Design review of a nanobody against a SnoaL-like protein

The target was a SnoaL-like domain-containing protein, possibly a single domain of it.

Target sequence: MTDREKATRPEDLTRLFVERANAKDAEGLALLYEEDAVMAYPPGSRTVGRDAIRKLWEEALPHLPAFEPEEPLPTLISGDLALTSTPPKGGSGARAQVVRRQSDGTWLRVLDQPEFTGR

Starting nanobody: AVQLQASGGGFVQPGGSLRLSCAASGFSFRIFPDGWFRQAPGKEREFVSYITPNGGTTYYADSVKGRFTISRDNSKNTVYLQMNSLRAEDTATYYCAKNFFYSSVTNPNSALYWGQGTQVTVSS

Backbone model:
């Protein structure tokens, strides 16, 4: 069975990301993104499009330790757009995503800043 | 297997220069930032510099800013650290590392892979 849970709330995307990353499921991670989504990774650059995001995760996931569950900040929603974010933890930078409600009522990531860089 | 090979260390007088190299193999790690760390005897390993995979963004510890320059040659899969105006306090073993996001690139405990160290000794 390859049916995957869809995000019915913006916050579901944060949980599903961790679950799918820990399952080493690059295809499932990419399905959290719109076809033309932009991810601000690698640092200083961007990865554009669902297929490119899938390929990035296929390459990266074998090298990564398990992701910890995240406690996101309260979601900001305006119409069909929402901002999900995660505060800094253990010296890591904050994360934020712009997510969009789809015609079927589920949510996908449009813009992903996986780690804000600071001084 | 992933390997990072650091080289270019040596003995130099204060005010001198050295260029360190870190060659990577066994990968396709163009998606991971590269960093340099150093460790003096009896001290903890500390952050020196990092560079983004596309070379567009660099960051330096305050103690080396203005004196050290990190760069990257993607055709050779090699990262460099040009060290100018060297001081006695720069004496250390220098290590290159690969990092990923969701971890602090300045925290040595967040590195995914380490190279072998190369010794830099600055002595009058």

The site comprised a target helix bearing Trp57, Glu59, Ala60 and His63, and loops around Tyr41, Leu64 and Glu115. Numbering is sequential along each chain and follows no antibody scheme. Nothing here was measured: every structure and outcome was predicted. Each trial mutated the best design so far, and only improvements were carried forward.

In trial 1, predicted binding with phenylalanine 101 to glycine and tyrosine 102 to isoleucine was about level with the start. The old CDR3 rings had touched target residues including Tyr41, Trp57 and Phe67. Ile102 instead met target Pro43 and Thr117, and binder Ser103 gained a hydrogen bond to target Glu115, perhaps compensating.

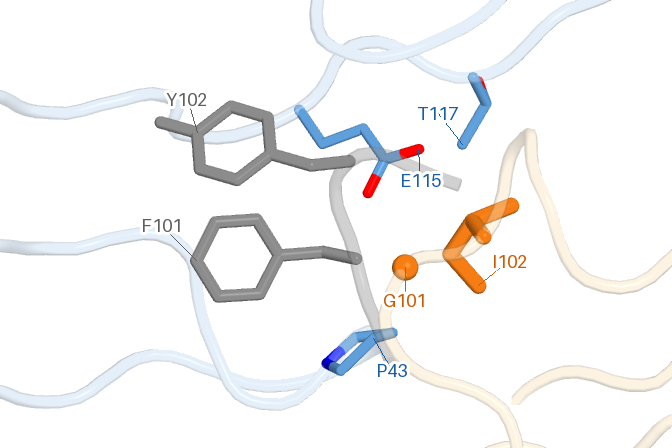
Tyrosine 102 to isoleucine and phenylalanine 101 to glycine near target Pro43, Glu115 and Thr117, with old side chains gray, new ones orange and target residues blue. Only one of the repeated predictions is pictured each time, with dashes for its possible hydrogen bonds; the text goes by what most predictions agree on, which may be fewer bonds.

In trial 2, the binder bearing phenylalanine 32 to tyrosine and tyrosine 102 to alanine was predicted to stick about as well as the start. Tyr32 traded packing against target Ala60 and His63 for a hydrogen bond to Glu59. Ala102 kept the backbone bond to target Glu115, which apparently needed no ring.

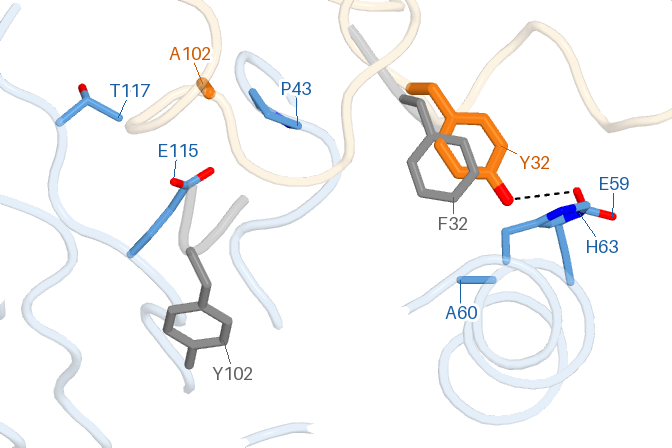
Tyrosine 102 to alanine and phenylalanine 32 to tyrosine near target Glu59, His63 and Glu115.

In trial 3, arginine 30 to leucine, asparagine 54 to glycine and phenylalanine 100 to tyrosine made predicted binding far inferior. No reliable pose emerged. Phe100 had nestled among target Tyr41, Trp57, Ala60 and Leu64, where burying a hydroxyl could be costly, although that mutation was not tested alone.

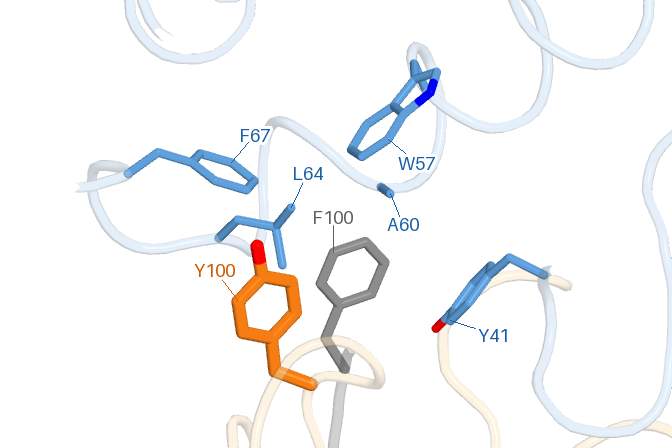
Phenylalanine 100 to tyrosine near target Tyr41, Trp57 and Leu64.

In trial 4, the binder with proline 33 to isoleucine and tyrosine 102 to phenylalanine was predicted to outbind the start, and became the best design so far. Ile33 still touched target Pro43. The pose shifted, and Phe102 lay against target Thr117 while keeping its backbone bond to Glu115. New hydrogen bonds, from the Phe100 backbone to target Tyr41 and from Ser103 to target Glu115, may have helped.

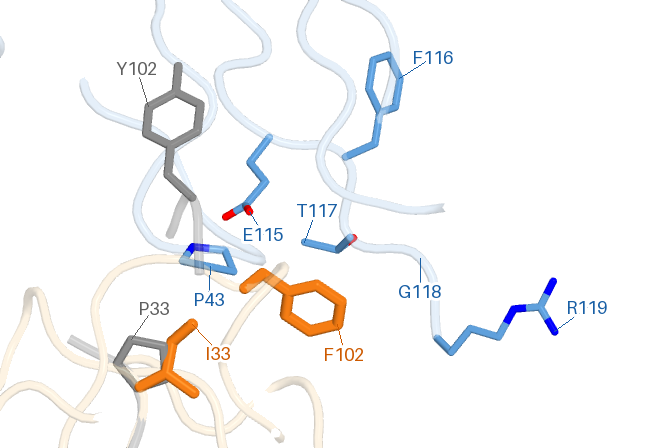
Tyrosine 102 to phenylalanine and proline 33 to isoleucine near target Pro43, Glu115 and Thr117.

Trial 5 combined arginine 30 to histidine, phenylalanine 101 to methionine and serine 103 to phenylalanine, leaving predicted binding roughly unchanged. The binder lost a salt bridge to target Glu59 and hydrogen bonds to Tyr41 and Glu115. In a shifted pose, Phe103 reached target Leu64, Pro65 and Phe67, so nonpolar packing perhaps offset those losses.

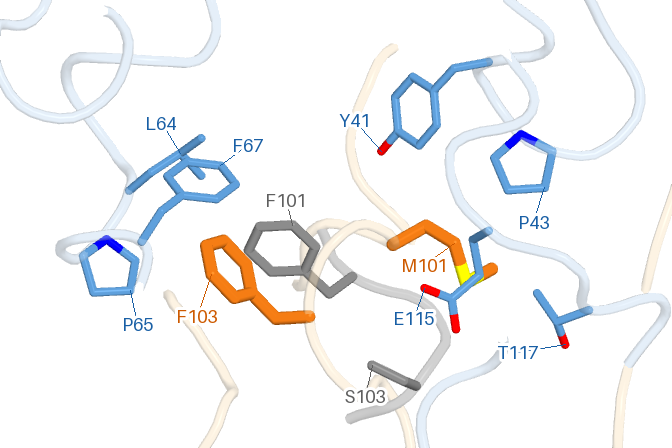
Phenylalanine 101 to methionine and serine 103 to phenylalanine near target Tyr41, Phe67 and Glu115.

In trial 6, computed binding strength with proline 53 to glutamate and phenylalanine 101 to histidine was lower than for the best design so far. The variant could not be placed confidently. Pro53 had touched target Pro42, and Phe101 target Leu64 and Phe67, surfaces that may suit polar replacements poorly.

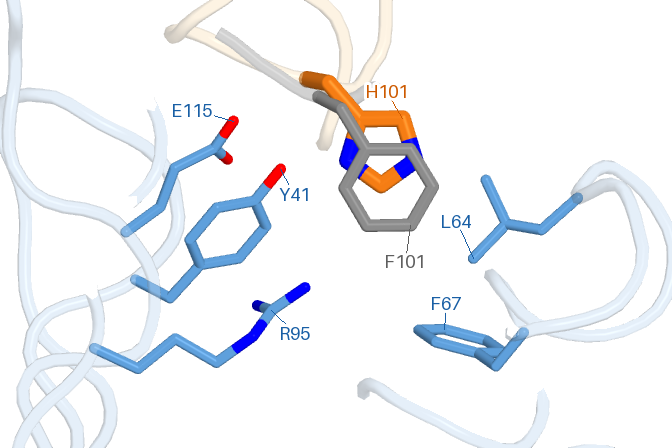
Phenylalanine 101 to histidine near target Leu64, Phe67 and Glu115.

In trial 7, the binder bearing asparagine 54 to threonine and tyrosine 59 to glutamine was expected to hold about as well as the best design so far. In CDR2, position 54 only grazed target Ser45 either way, and loosening position 59 from target Arg119 apparently cost little.

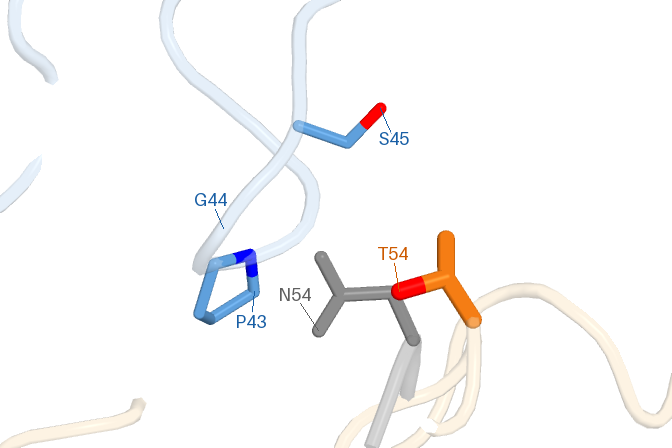
Asparagine 54 to threonine near target Gly44 and Ser45.

In trial 8, isoleucine 33 to glycine, valine 105 to isoleucine and serine 110 to glycine made predicted binding superior, and all were kept. Position 33 lost its contact with target Pro43, while the others made no lasting contact before or after. The contacts did not explain the gain.

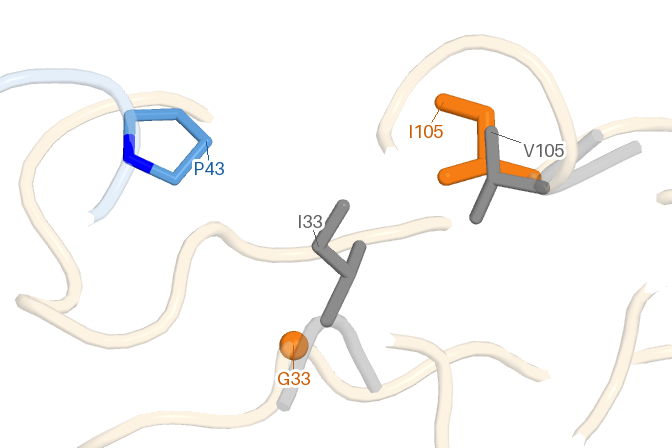
Isoleucine 33 to glycine and valine 105 to isoleucine, with target Pro43.

In trial 9, the binder with isoleucine 31 to glutamine and asparagine 54 to aspartate was predicted to fall far short of the best design so far. Its pose was uncertain. Ile31 had rested against target Glu59 and Ala60, and Asn54 had by now bonded to the backbone of target Gly44. Glutamine's polarity or aspartate's lack of a side-chain hydrogen donor could have been responsible.

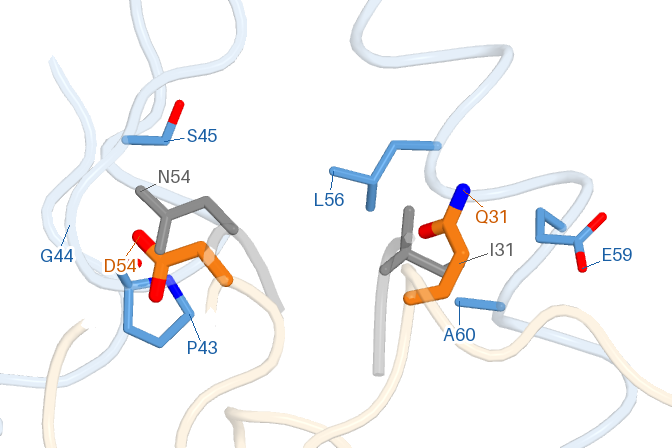
Isoleucine 31 to glutamine and asparagine 54 to aspartate near target Gly44, Glu59 and Ala60.

Trial 10 combined arginine 30 to glutamine, phenylalanine 32 to tryptophan and phenylalanine 101 to valine, and predicted binding weakened greatly. Arg30 had only brushed the target, whereas Phe32 and Phe101 had met target His63 and Phe67 respectively. Resizing those side chains may have spoiled the fit, but no dependable pose showed how.

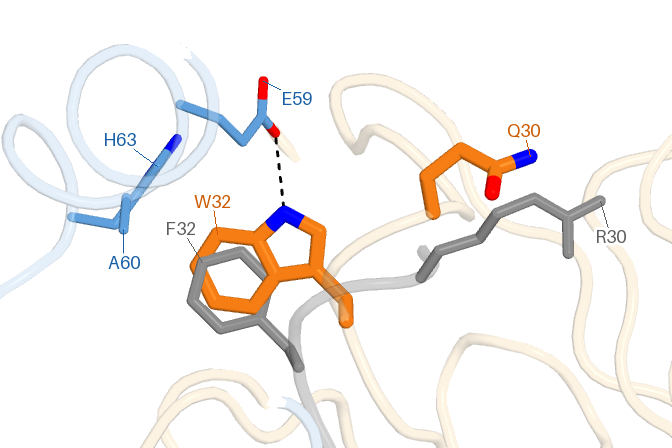
Phenylalanine 32 to tryptophan and arginine 30 to glutamine, with target Glu59, Ala60 and His63.

In trial 11, modelled binding with serine 103 to glutamine and leucine 112 to tryptophan was far weaker. Gln103 kept the backbone bond to target Glu115 but lost serine's side-chain bond. Trp112 gave up contact with target Leu64, and neighboring Tyr113 lost its hydrogen bond to target His63, suggesting that the added bulk fitted poorly.

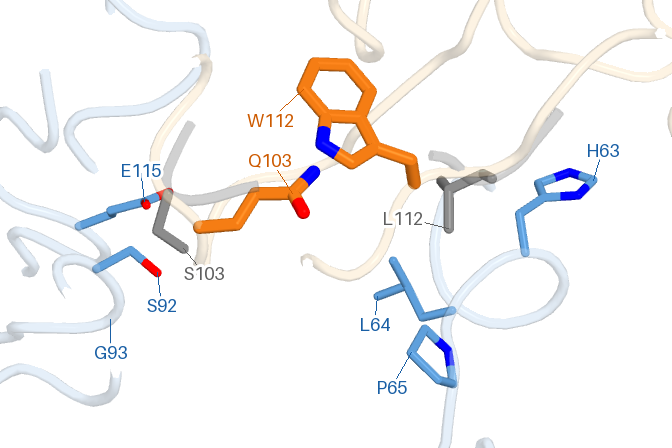
Serine 103 to glutamine and leucine 112 to tryptophan, with target His63, Leu64 and Glu115.

In trial 12, the binder bearing threonine 52 to asparagine and leucine 112 to isoleucine was predicted to stick far worse. Position 52 left target Pro43, and position 112 moved from target Leu64 to Pro65. As the pose shifted, Phe100 stopped packing against target Tyr41 and Leu56, so modest substitutions seemed to disturb the wider interface.

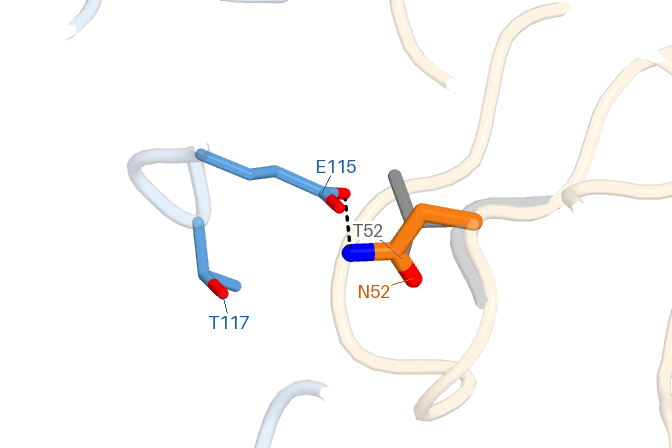
Threonine 52 to asparagine, with target Glu115 and Thr117.

In trial 13, phenylalanine 27 to histidine and phenylalanine 101 to methionine made expected binding inferior. The original rings had lain against target His63 and Phe67, whereas their replacements only skimmed His63 and Glu115. Reduced packing was a plausible cause, although Met101 had been tolerated alongside other mutations in trial 5.

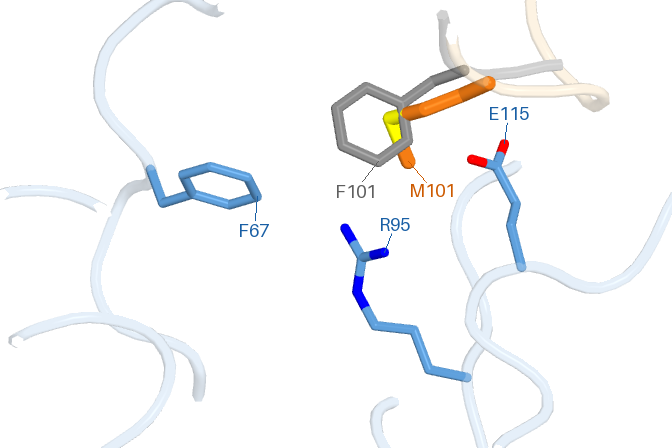
Phenylalanine 101 to methionine near target Phe67, Arg95 and Glu115.

In trial 14, the binder with threonine 52 to arginine and tyrosine 113 to leucine was predicted to underperform by a wide margin. It had no convincing pose. Arginine may have crowded target Pro43, where threonine had fitted, and leucine could not reproduce tyrosine's hydrogen bond to target His63.

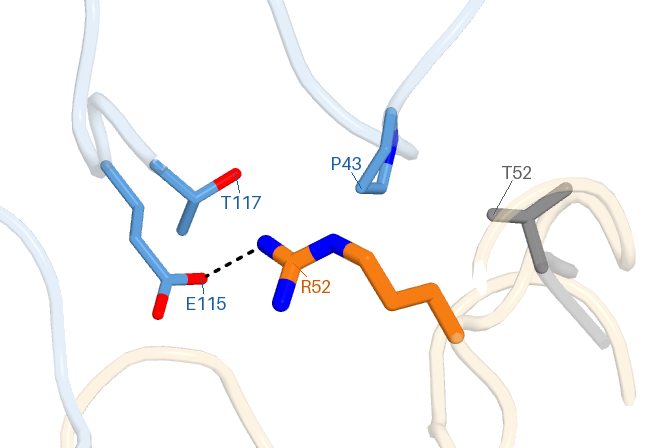
Threonine 52 to arginine near target Pro43, Glu115 and Thr117.

Trial 15 paired phenylalanine 101 to glycine with phenylalanine 102 to tyrosine, and predicted binding weakened. Gly101 took over the backbone bond to target Tyr41 from Phe100 but lost contact with target Phe67. Tyr102 added a hydrogen bond to target Gly44, apparently without compensating. Gly101 had been tolerated in trial 1, so context probably mattered.

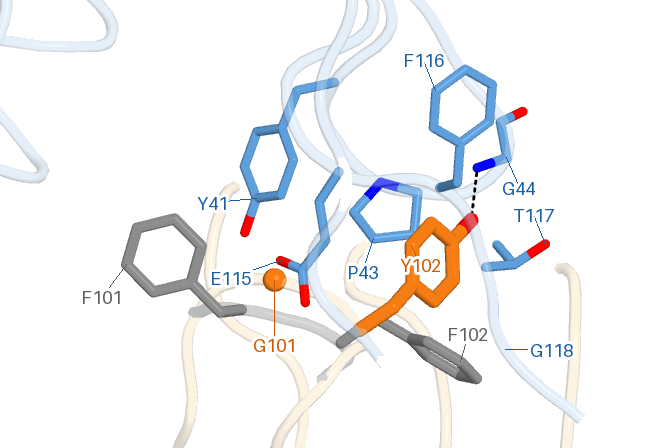
Phenylalanine 102 to tyrosine and phenylalanine 101 to glycine near target Tyr41, Gly44 and Glu115.

In trial 16, predicted binding strength with arginine 30 to serine and asparagine 99 to isoleucine was higher, and both mutations were kept. Arg30 had grazed target Pro42, but neither Asn99 nor the new residues touched the target consistently. Binder Ser28 also lost contact with target Glu59, leaving the gain unexplained.

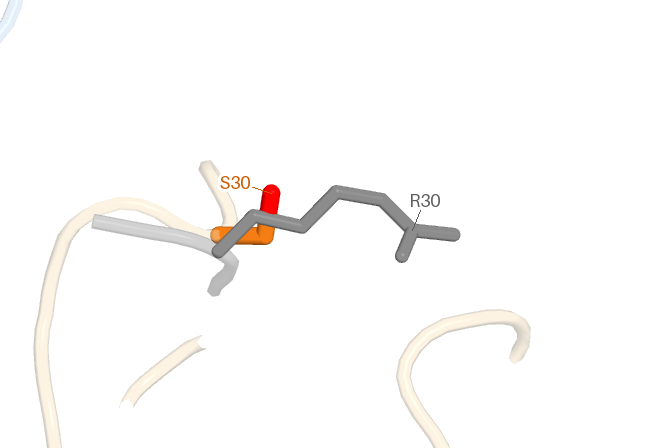
Arginine 30 to serine, with no target residue close enough to draw.

In trial 17, the binder bearing phenylalanine 32 to tyrosine and tyrosine 59 to phenylalanine was predicted to hold far worse than the best design so far. Tyr32 left target His63 to bond with Glu59, while binder position 59 stayed marginal. Losing that histidine contact may have hurt here, but Tyr32 had been tolerated in trial 2, so the cause remained uncertain.

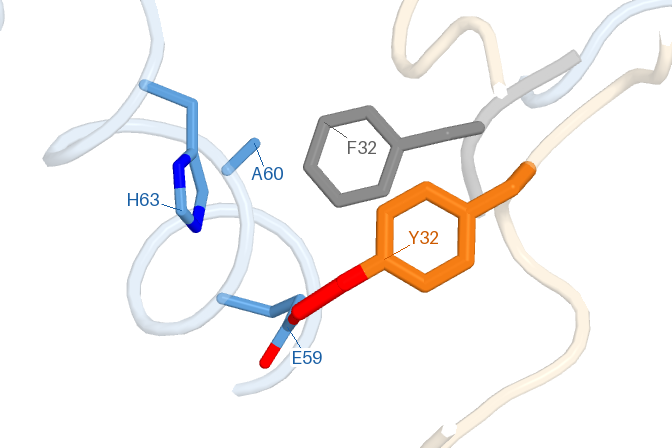
Phenylalanine 32 to tyrosine near target Glu59, Ala60 and His63.

The best design overall came from trial 16, differing from the start by Ser30, Gly33, Ile99, Phe102, Ile105 and Gly110. It was predicted to bind far better than the start, with moderate confidence in its interface.

Final nanobody: AVQLQASGGGFVQPGGSLRLSCAASGFSFSIFGDGWFRQAPGKEREFVSYITPNGGTTYYADSVKGRFTISRDNSKNTVYLQMNSLRAEDTATYYCAKIFFFSSITNPNGALYWGQGTQVTVSS

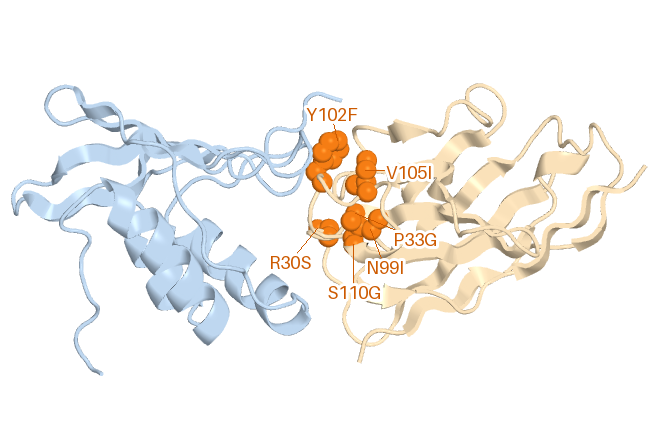
The final complex, with the target pale blue, the binder pale orange and side chains that differ from the start as orange spheres.

The predictions favored a CDR3 combining nonpolar packing with hydrogen bonds. Binder Phe100 sat among target Tyr41, Trp57, Ala60 and Leu64, while binder Phe101 covered target Leu64 and Phe67. Binder Phe102 lay against target Pro43 and Thr117, its backbone bonding to Tyr41 and Glu115, and the small hydroxyl side chain of binder Ser103 also engaged that glutamate.

Around this core, they favored aromatic binder residues at 27, 32 and 113 against target His63, nonpolar Ile31 against the target helix, and Leu112 against target Leu64. In CDR2, compact Thr52 and Pro53 suited target Pro43, while Asn54 bonded to target Gly44 and Ser45.

They disfavored combinations that put charges at binder positions 52 to 54, added polarity at 31 or 100, replaced Leu112 or Tyr113 or, in later designs, altered Phe32 or Phe101. Because mutations always came in groups, each preference remained an inference. The later predicted gains came from positions with little target contact, so those also merited exploration.